# A two-helix minibinder on the tyrosine-methionine face of a CheX-like domain

## The site and the starting binder

One tyrosine on the target stands out at this site: it meets side chains from both helices of the binder, and methionines lie close by. The target is the chemotaxis phosphatase CheX-like domain-containing protein from Alicyclobacillus, and the binder is an 86-residue minibinder.

Target sequence: MSTTISENDVLDSALSAVATVIPLSMRPHHKPLLVHGSYVQASMGVLIAVIGELQGRLVLDASAATFSDVAEAMYGVTLEAEMLESFVGEIGNMVAGNAVSTLSNLGITVNISPPTVLVGETKIAGFQRGVHLPLELSNSGEMNVVWMTDERK

Starting binder sequence: MDKEKKEDKERKKKRLVKNALKQLKIQINEYHNFVEASDGSPESKEQKRQFKKQLKRAIKFLIRLFKEHGVDIDEKKFKKKFEKLL

The predicted pose of the binder on its target:
């Protein structure tokens, strides 16, 4: 399987943002996985639309327990229910903001939507091609970085 | 009443505030780096507006986080202090 230059730029930017924001060691999968047509987010996630010189949807998804562990690592507190949902949205903001800045430094201009938090099993469909990079977070679980586009060969 | 548990709670609040401010300062620094690299185009001005909106949401999230964990904060002063940096 082969990722495109733009897919690599987005994934690298998001991975760098996650590493900057989340104070946990992380081990990315050595190769991104190809996703066709739909992606099932099993528990919790955040979706951000990206529009401009690159177009697509960026998703971060993980279990509620994993997001709660991230919050505990970042702030030293346990978050649940609506506060955890707000935190997931904020993680999306942080990652997207970092990604926009990194892409801008590469000469790529994009705008991003406000984050949409996904709670519960959610099928995200209507894209042609996606790439999925699982991240293993030490002492916690997995976080998935997913980039989805409607086109490109 | 357990004096050690009270001191633990206050120590956790101080850690929460310290970590939250560190994260906010990182985001504000990224905003300033973006603005400094900006070419003033209509596209970059729109990106700047979106970045400011994101930081305002971050400030609002932190205010809620502090309130939920018993951190006494003047919300108006906190917002004013950090929004001035944008």
């Amino acid at each position: 399987m082969s990722t495109t230059i733009s897919e690599n730029d987005v994934l690298d930017s998001a991975l760098s943002a996650v590493a900057t924001v989340i104070p946990l060691s992380m081990r990315p999968h050595h190769k991104p996985l190809l996703v066709h047509g739909s992606y099932v987010q099993a528990s919790m996630g955040v979706l951000i639309a990206v529009i401009g010189e690159l177009q697509g949807r960026l998703v971060l998804d993980a279990s509620a327990a994993t997001f709660s562990d991230v919050a505990e690592a970042m702030y030293g507190v346990t978050l649940e229910a609506e506060m955890l949902e707000s935190f997931v949205g904020e993680i999306g903001n942080m990652v997207a903001g970092n990604a926009v800045s990194t892409l801008s430094n590469l000469g790529i201009t994009v705008n991003i939507s406000p984050p949409t938090v996904l709670v519960g099993e959610t099928k995200i469909a209507g894209f042609q091609r996606g790439v999925h990079l699982p991240l293993e977070l030490s002492n916690s679980g997995e976080m998935n970085v997913v980039w989805m586009t409607d086109e490109r060969k | 009443m357990d004096k050690e548990k009270k001191e633990d709670k206050e120590r956790k609040k101080k850690r929460l505030v310290k970590n939250a401010l560190k994260q906010l300062k990182i985001q504000i620094n990224e905003y300033h780096n973006f603005v400094e690299a900006s070419d003033g185009s209509p596209e970059s001005k729109e990106q700047k507006r979106q970045f400011k909106k994101q930081l305002k949401r971050a400030i609002k999230f932190l205010i809620r986080l502090f309130k939920e964990h018993g951190v006494d904060i003047d919300e108006k002063k906190f917002k004013k202090k950090f929004e001035k940096l944008l």

The tyrosine is Tyr75. In the starting design, Leu16, Asn19, Ala20 and Gln23 on the binder's helix 1 lie against it, as do Phe61 and Leu65 on helix 2. Phe61 and Leu65 also reach the target's Met83. Further along helix 2, Arg57 and Gln54 approach the target's Asn93 and Ile112, while Gln47 and Glu43 meet Val110 and Thr109. Every structure and every effect described here comes from a model; none has been checked at the bench.

## Around Tyr75 and Met83

Trial 1 combines Gln23 to Asp with Glu68 to Gln. Gln23, on helix 1, packs against the target's Met74 and Tyr75; Glu68, on helix 2, rests on Met83. Together the changes are predicted to be neutral, and the starting design remains the running best. Asp23 gains a hydrogen bond to Tyr75 and touches Met94, while Gln68 stays on Met83. Elsewhere, Arg57 loses its hydrogen bond to Asn93 and Phe61 its contact with Tyr75, so gains and losses may offset each other.

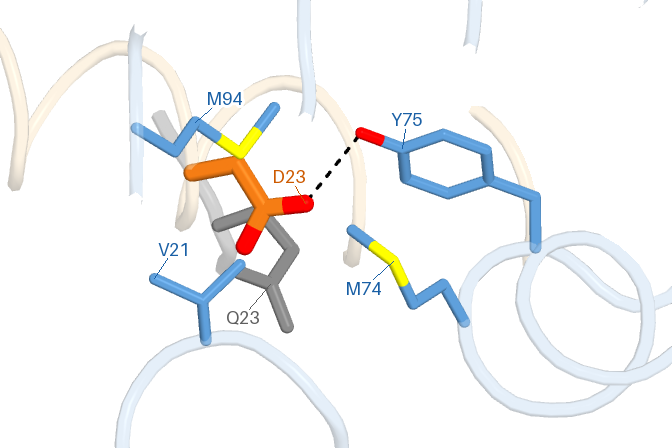
Close-up of Gln23 to Asp, with the old side chain in gray, the new one in orange and the target's Met74, Tyr75 and Met94 in blue. The close-ups each come from a single predicted structure, whose polar contacts are dashed; the text counts only contacts that most of the models share.

Trial 2 pairs Gln23 to Ile with Phe51 to Met. Gln23 has the contacts just described, and Phe51, on helix 2, only grazes the target's Gly97. This pair is predicted to improve binding, and Ile23 and Met51 enter the running best. Ile23 covers Met74, Tyr75 and Met94, whereas Met51 has no lasting contact with the target. A greasy side chain plausibly suits this patch better than a polar one, but the pair does not isolate position 23.

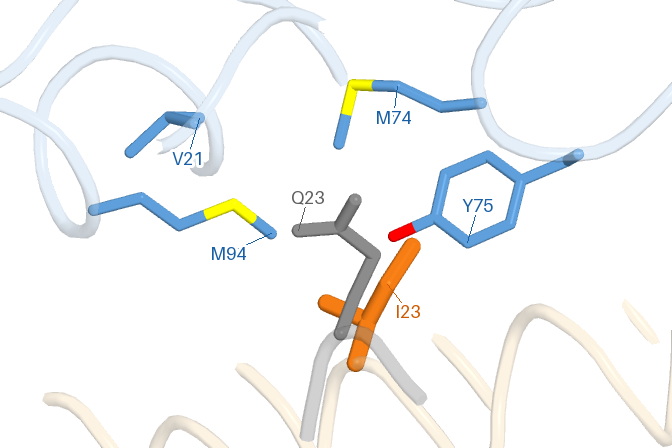
Close-up of Gln23 to Ile, with the target's Met74, Tyr75 and Met94.

Trial 3 makes a single change, Glu68 to Asp, at the residue resting on Met83. Predicted affinity stays level, and the running best is kept. Asp68 still packs against Met83; since the charge is also preserved, little difference would be expected.

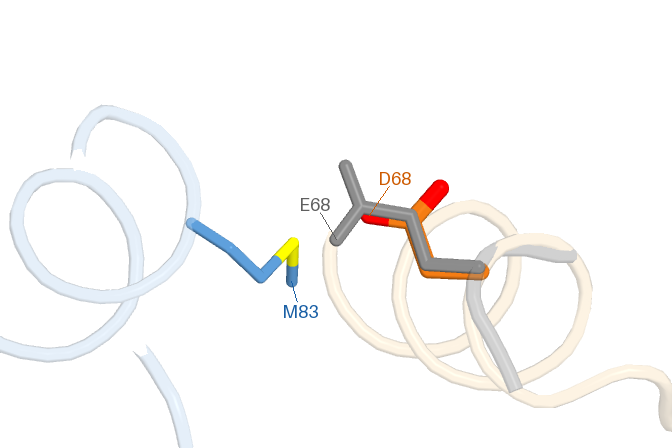
Close-up of Glu68 to Asp, with the target's Met83.

## From the target's strand to its valine-leucine loop

Trial 4 joins Gln47 to Phe and Ala58 to Asn, both on helix 2. Gln47 packs on the target's Val100 and Asn111, its side chain hydrogen-bonds to the backbone of Ile112, and its own backbone bonds to Asn111. Ala58 makes marginal contact with Glu90. The double change underperforms the running best in silico and is dropped. Phe47 now lies on Val100 and Ser104 without those hydrogen bonds, although Asn58 gains one to Glu90. A large aromatic ring may suit this partly polar stretch poorly, but either change could be responsible.

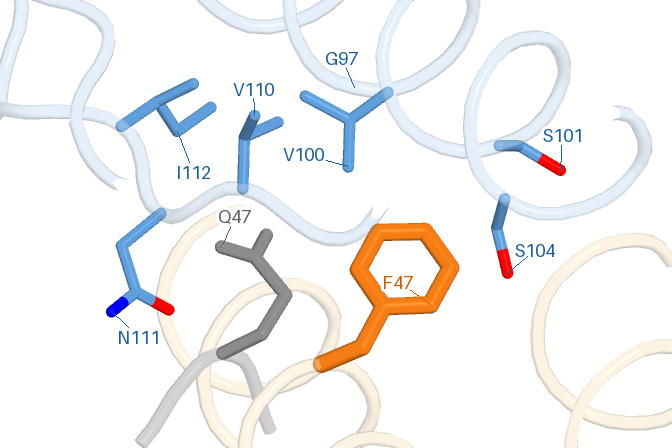
Close-up of Gln47 to Phe, with the target's Val100, Ser104, Asn111 and Ile112.

Trial 5 brings together Arg57 to Ser and Leu65 to Tyr. Arg57 skims the target's Glu90, Asn93, Pro114 and Pro115, while Leu65 packs into Tyr75, Leu79 and Met83. The pair is predicted to impair binding severely, so neither change is carried forward. The model does not settle on a reliable arrangement, leaving no new contacts to interpret. Swapping leucine for a bulkier, partly polar residue may disturb the greasy cluster, but the loss of arginine cannot be separated from it.

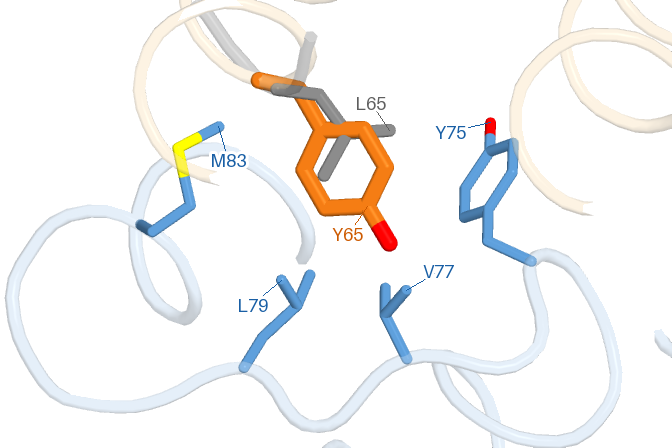
Close-up of Leu65 to Tyr, laid onto the earlier design's pose, with the target's Tyr75, Leu79 and Met83.

Trial 6 tests Leu16 to Tyr alongside His69 to Phe. Leu16 packs on the target's Tyr75 and Val77, and His69 meets Val77 from helix 2. Predicted affinity falls sharply, and the running best stands. Yet Tyr16 keeps both contacts and adds Gly76, Phe69 adds Leu79, and Arg57 gains a hydrogen bond to Asn93. Only Asn19's hydrogen bond to the backbone of Met74 disappears. These contacts do not account for so large a drop.

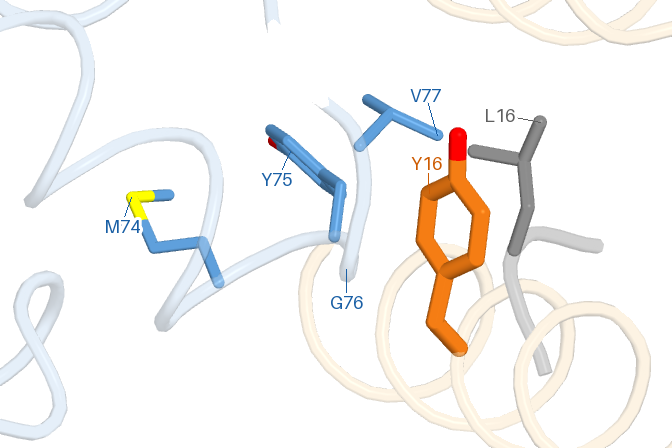
Close-up of Leu16 to Tyr, with the target's Tyr75, Gly76 and Val77.

## Along the length of helix 2

Trial 7 combines Gln47 to Leu with Arg64 to Lys. Gln47 has the packing and hydrogen bonds described in trial 4; Arg64 packs on the target's Met83 and hydrogen-bonds to Ser86. In silico, the result matches the running best, which is unchanged. Leu47 has only slight contact with Val100, Ser104 and Val110, while Lys64 retains Met83 and the bond to Ser86. Lysine preserves arginine's positive charge, which may explain why position 64 accepts it.

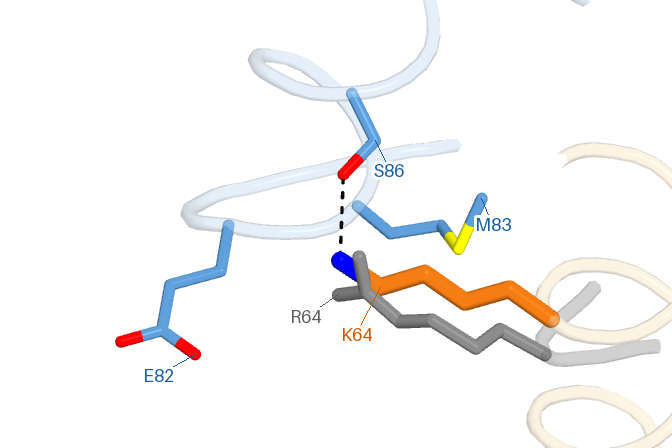
Close-up of Arg64 to Lys, with the target's Glu82, Met83 and Ser86.

Trial 8 changes one residue, Ala58 to Ser, where alanine just brushes the target's Glu90. It outperforms the running best in silico, and Ser58 is carried forward. Ser58 hydrogen-bonds to both Glu90 and Asn93, and Arg57 and the backbone of Gln54 also gain hydrogen bonds to Asn93. A small hydroxyl-bearing side chain probably suits these polar neighbors better than alanine's methyl group.

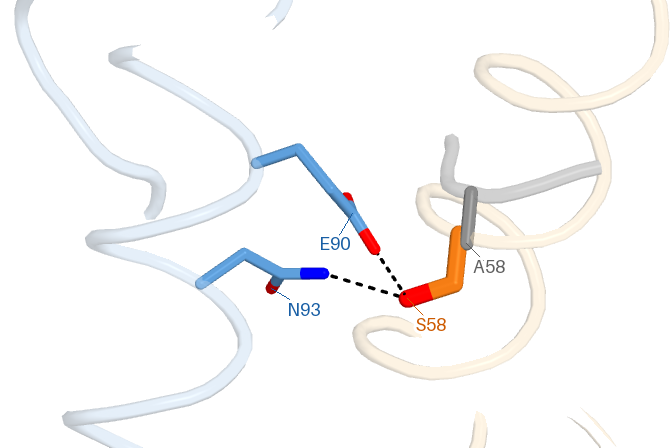
Close-up of Ala58 to Ser, with the target's Glu90 and Asn93.

Trial 9 introduces Glu46 to Leu and Glu68 to His. Glu46 hardly reaches the target's Asn111, and Glu68 packs on Met83. Together they are predicted to strengthen binding, so Leu46 and His68 join the running best. His68 stays on Met83, and Leu46 gains only light contact with Thr109 and Val110. Nearby, the Gln50 side chain forms hydrogen bonds to the backbone of Val110 and Ile112, which may contribute; the two changes cannot be ranked against each other.

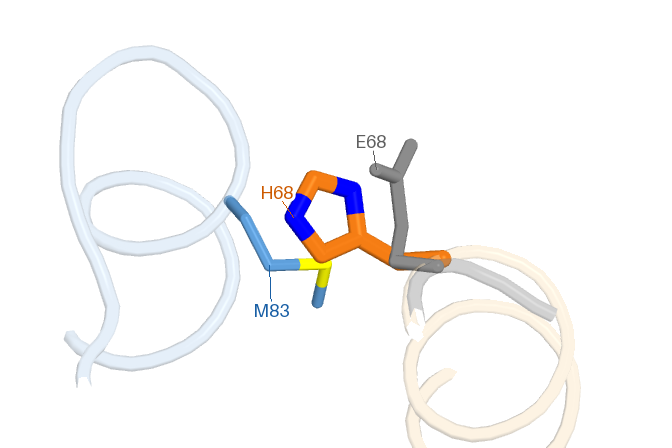
Close-up of Glu68 to His, with the target's Met83.

## Asn93, the serines and the aromatic contact

Trial 10 sets Asn19 to Leu beside Gln54 to Ser. Asn19 lightly touches the target's Met74, Tyr75 and Gly76; Gln54 packs on Asn93 and bonds to it through its own backbone. The combination is predicted to be neutral and is not adopted. Leu19 now packs on Tyr75. Ser54 keeps the backbone bond and adds side-chain hydrogen bonds to Asn93, perhaps compensating for the packing lost with the longer glutamine.

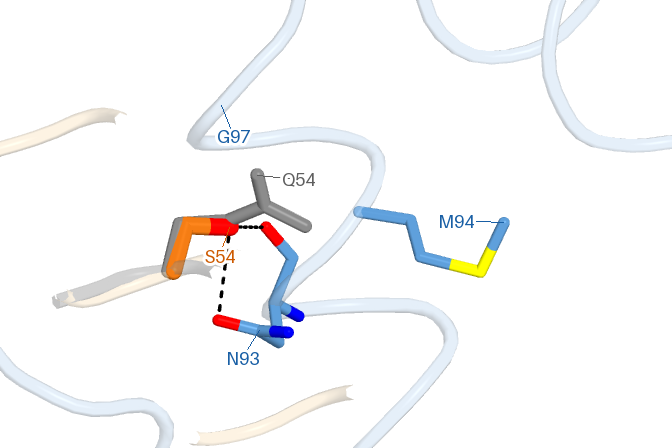
Close-up of Gln54 to Ser, with the target's Asn93.

Trial 11 contains Gln47 to Leu and Leu65 to Met. In the current running best, Gln47 packs on the target's Ser104, and Leu65 on Tyr75, Leu79 and Met83. No clear shift in predicted affinity follows, and the running best remains. Leu47 makes slight contact with Val100 and Ser104; Met65 keeps Tyr75 and Met83 but gives up Leu79. Both residues at position 65 are greasy and non-aromatic, a likely reason for the tolerance.

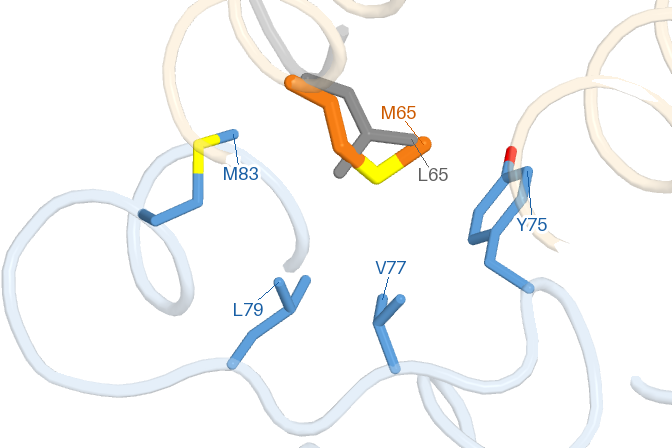
Close-up of Leu65 to Met, with the target's Tyr75, Leu79 and Met83.

Trial 12 is Gln47 to Lys alone, replacing the contact with Ser104. The change is predicted to be neutral and goes no further. Lys47 packs on and hydrogen-bonds to Ser101. Gln50 meanwhile gains a hydrogen bond to Asn111 but loses the one to Ile112's backbone, so the exchange may simply balance out.

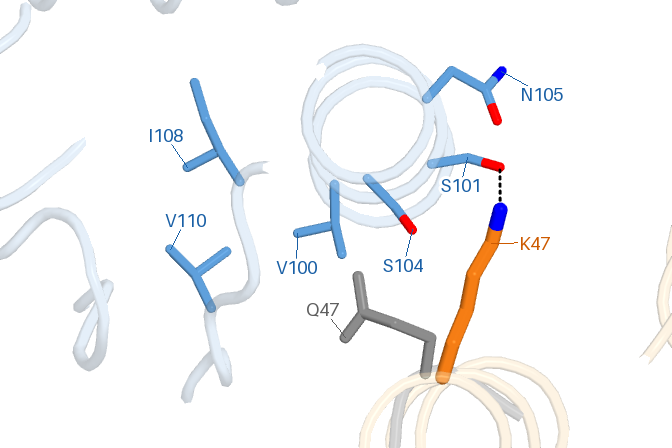
Close-up of Gln47 to Lys, with the target's Ser101 and Ser104.

Trial 13 returns to Gln47 to Leu with Arg64 to Lys, now in the updated design. Gln47 packs on the target's Ser104, and Arg64 on Met83 and Ser86. Again predicted binding holds steady, and neither change is kept. Leu47 moves to Ser101; Lys64 retains both contacts and adds a hydrogen bond to Ser86. Conserved positive charge remains a plausible reason for the tolerance at position 64.

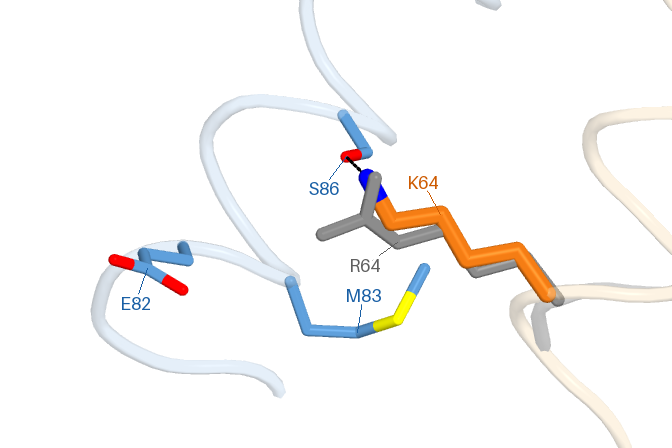
Close-up of Arg64 to Lys in the updated design, with the target's Met83 and Ser86.

Trial 14 couples Gln54 to Arg with Phe61 to Met. Gln54 contacts Asn93 as before, while Phe61 spans the target's Tyr75, Met83, Ser86, Phe87 and Glu90. The pair is predicted to weaken binding and is set aside. Arg54 keeps its Asn93 contacts and adds Gly97, but Met61 loses Tyr75 and Met83, and Arg64 also leaves Met83. Losing the aromatic ring may be costly here, though the trial does not isolate it.

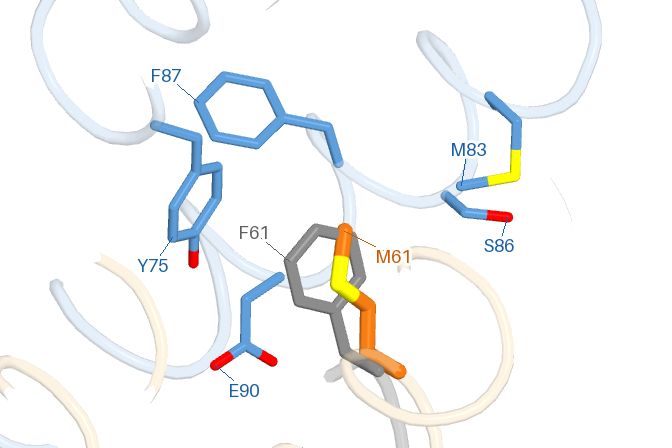
Close-up of Phe61 to Met, with the target's Tyr75, Met83, Ser86, Phe87 and Glu90.

## Helix 1 and the outer contacts

Trial 15 changes Ala20 to Met, at a helix 1 position packed against the target's Tyr75. On its own, this is predicted to be deleterious, and Ala20 stays. Met20 still packs on Tyr75, so the contacts show no obvious fault; the longer side chain may simply be too large there.

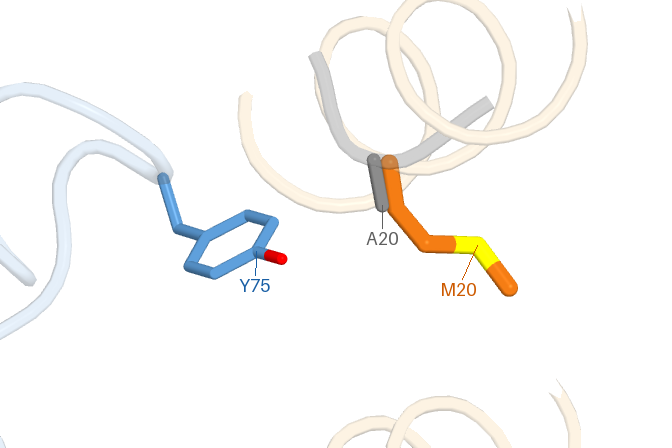
Close-up of Ala20 to Met, with the target's Tyr75.

Trial 16 isolates His69 to Phe, at the residue packed on the target's Val77. It performs on a par with the running best in silico, which is retained. Phe69 keeps Val77 and adds Leu79, without clear benefit. Because this change alone is tolerated, Leu16 to Tyr becomes the likelier source of the steep predicted loss in trial 6.

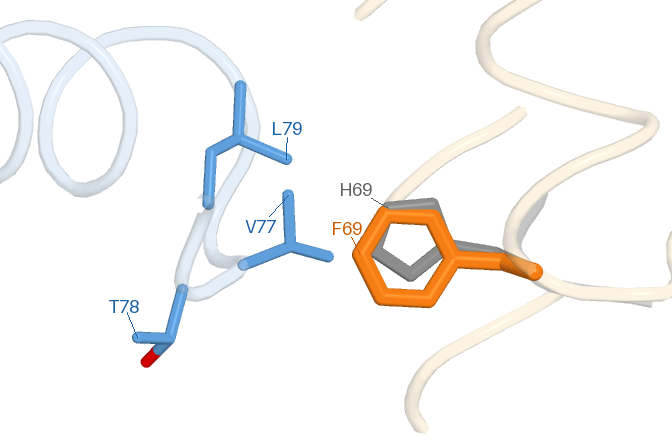
Close-up of His69 to Phe, with the target's Val77 and Leu79.

Trial 17 joins Glu43 to Arg and Gln47 to Leu. Glu43 packs on the target's Thr109, and Gln47 on Ser104. The joint effect is predicted to be neutral, leaving the running best in place. Arg43 hydrogen-bonds to Thr109 and packs on Gly107, while Leu47 lies on Ser101. Thr109 is uncharged, which may be why reversing the charge opposite it matters little.

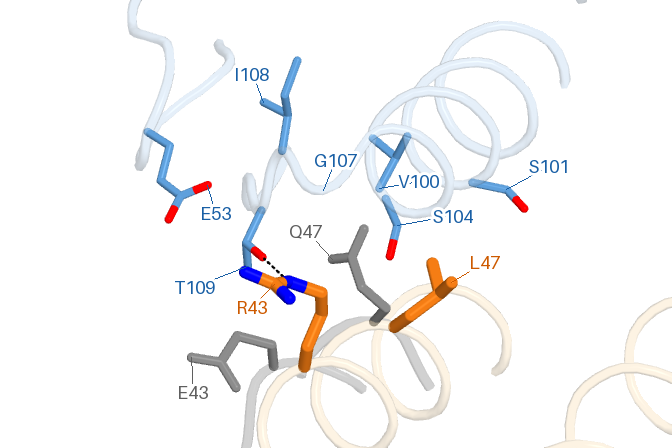
Close-up of Glu43 to Arg and Gln47 to Leu, with the target's Ser101, Ser104, Gly107 and Thr109.

Trial 18 examines Gln47 to Leu by itself, again starting from packing on Ser104. Predicted affinity neither rises nor falls appreciably, and glutamine stays. Leu47 lightly touches Val100, Ser101 and Ser104. Slight contact before and after a change of polarity suggests that this position has little influence.

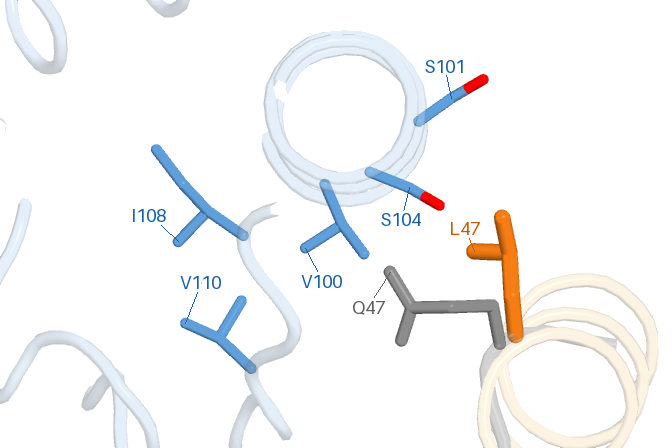
Close-up of Gln47 to Leu, with the target's Val100, Ser101 and Ser104.

Trial 19 pairs Ala20 to Lys with Phe34 to Tyr, both on helix 1. Ala20 packs on the target's Tyr75; Phe34 barely reaches Ser104. The pair underperforms in silico and is rejected. Lys20 still meets Tyr75, but Leu16 no longer does, and Tyr34 touches Ser104 as weakly as before. A larger residue at position 20 may again be unfavorable, though the pairing leaves some doubt.

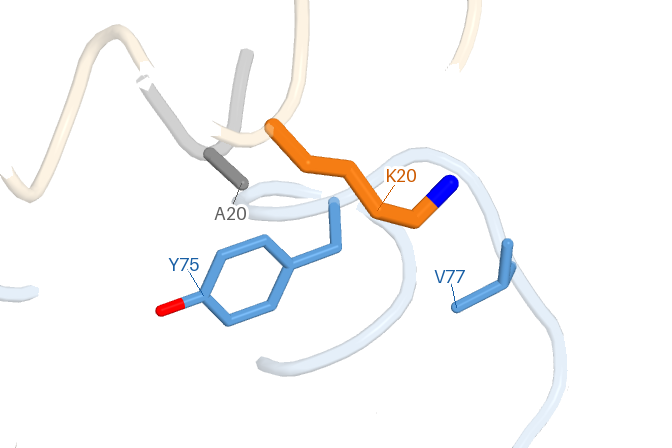
Close-up of Ala20 to Lys, with the target's Tyr75 and Val77.

## The best design

The overall best is the design reached in trial 9. It carries Ile23, Leu46, Met51, Ser58 and His68, and its predicted improvement over the starting design is large.

Final binder sequence: MDKEKKEDKERKKKRLVKNALKILKIQINEYHNFVEASDGSPESKLQKRQMKKQLKRSIKFLIRLFKHHGVDIDEKKFKKKFEKLL

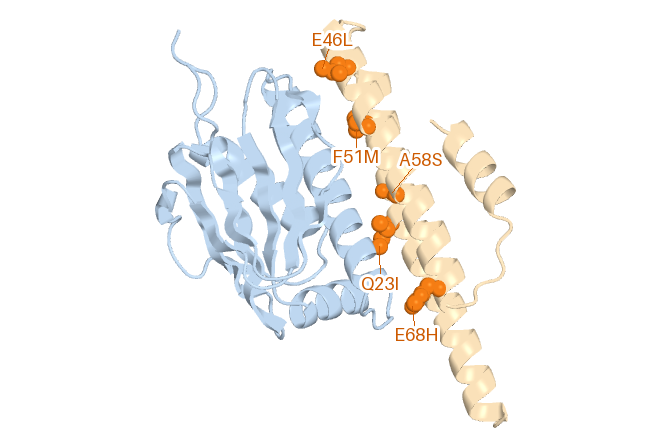
The whole final complex, with the target in pale blue, the binder in pale orange and the side chains that differ from the start as orange spheres.

## What this target wants from a binder

The predictions favor a greasy core around the target's Tyr75 and Met83. Leu16 and Leu65 serve it well; methionine is tolerated at 65, while tyrosine at either position accompanies a severe predicted loss, in each case within a pair. Phe61 spans the core and is best kept aromatic, with the same caution about pairing. Position 20 should stay small, and isoleucine looks favorable at 23, although it arrived with Met51.

Around Glu90 and Asn93, the predictions favor small, polar Ser58, the most clearly isolated gain. Position 64 accepts either arginine or lysine. Position 68 tolerates several polar side chains on Met83; histidine came with the better design, but its share of the gain is unknown.

Position 47 accepts glutamine, leucine or lysine, so it offers little leverage, and phenylalanine there is doubtful. Overall, the predictions advise keeping the greasy core intact, avoiding bulk at position 20, and placing small hydrogen-bonding groups beside Glu90 and Asn93.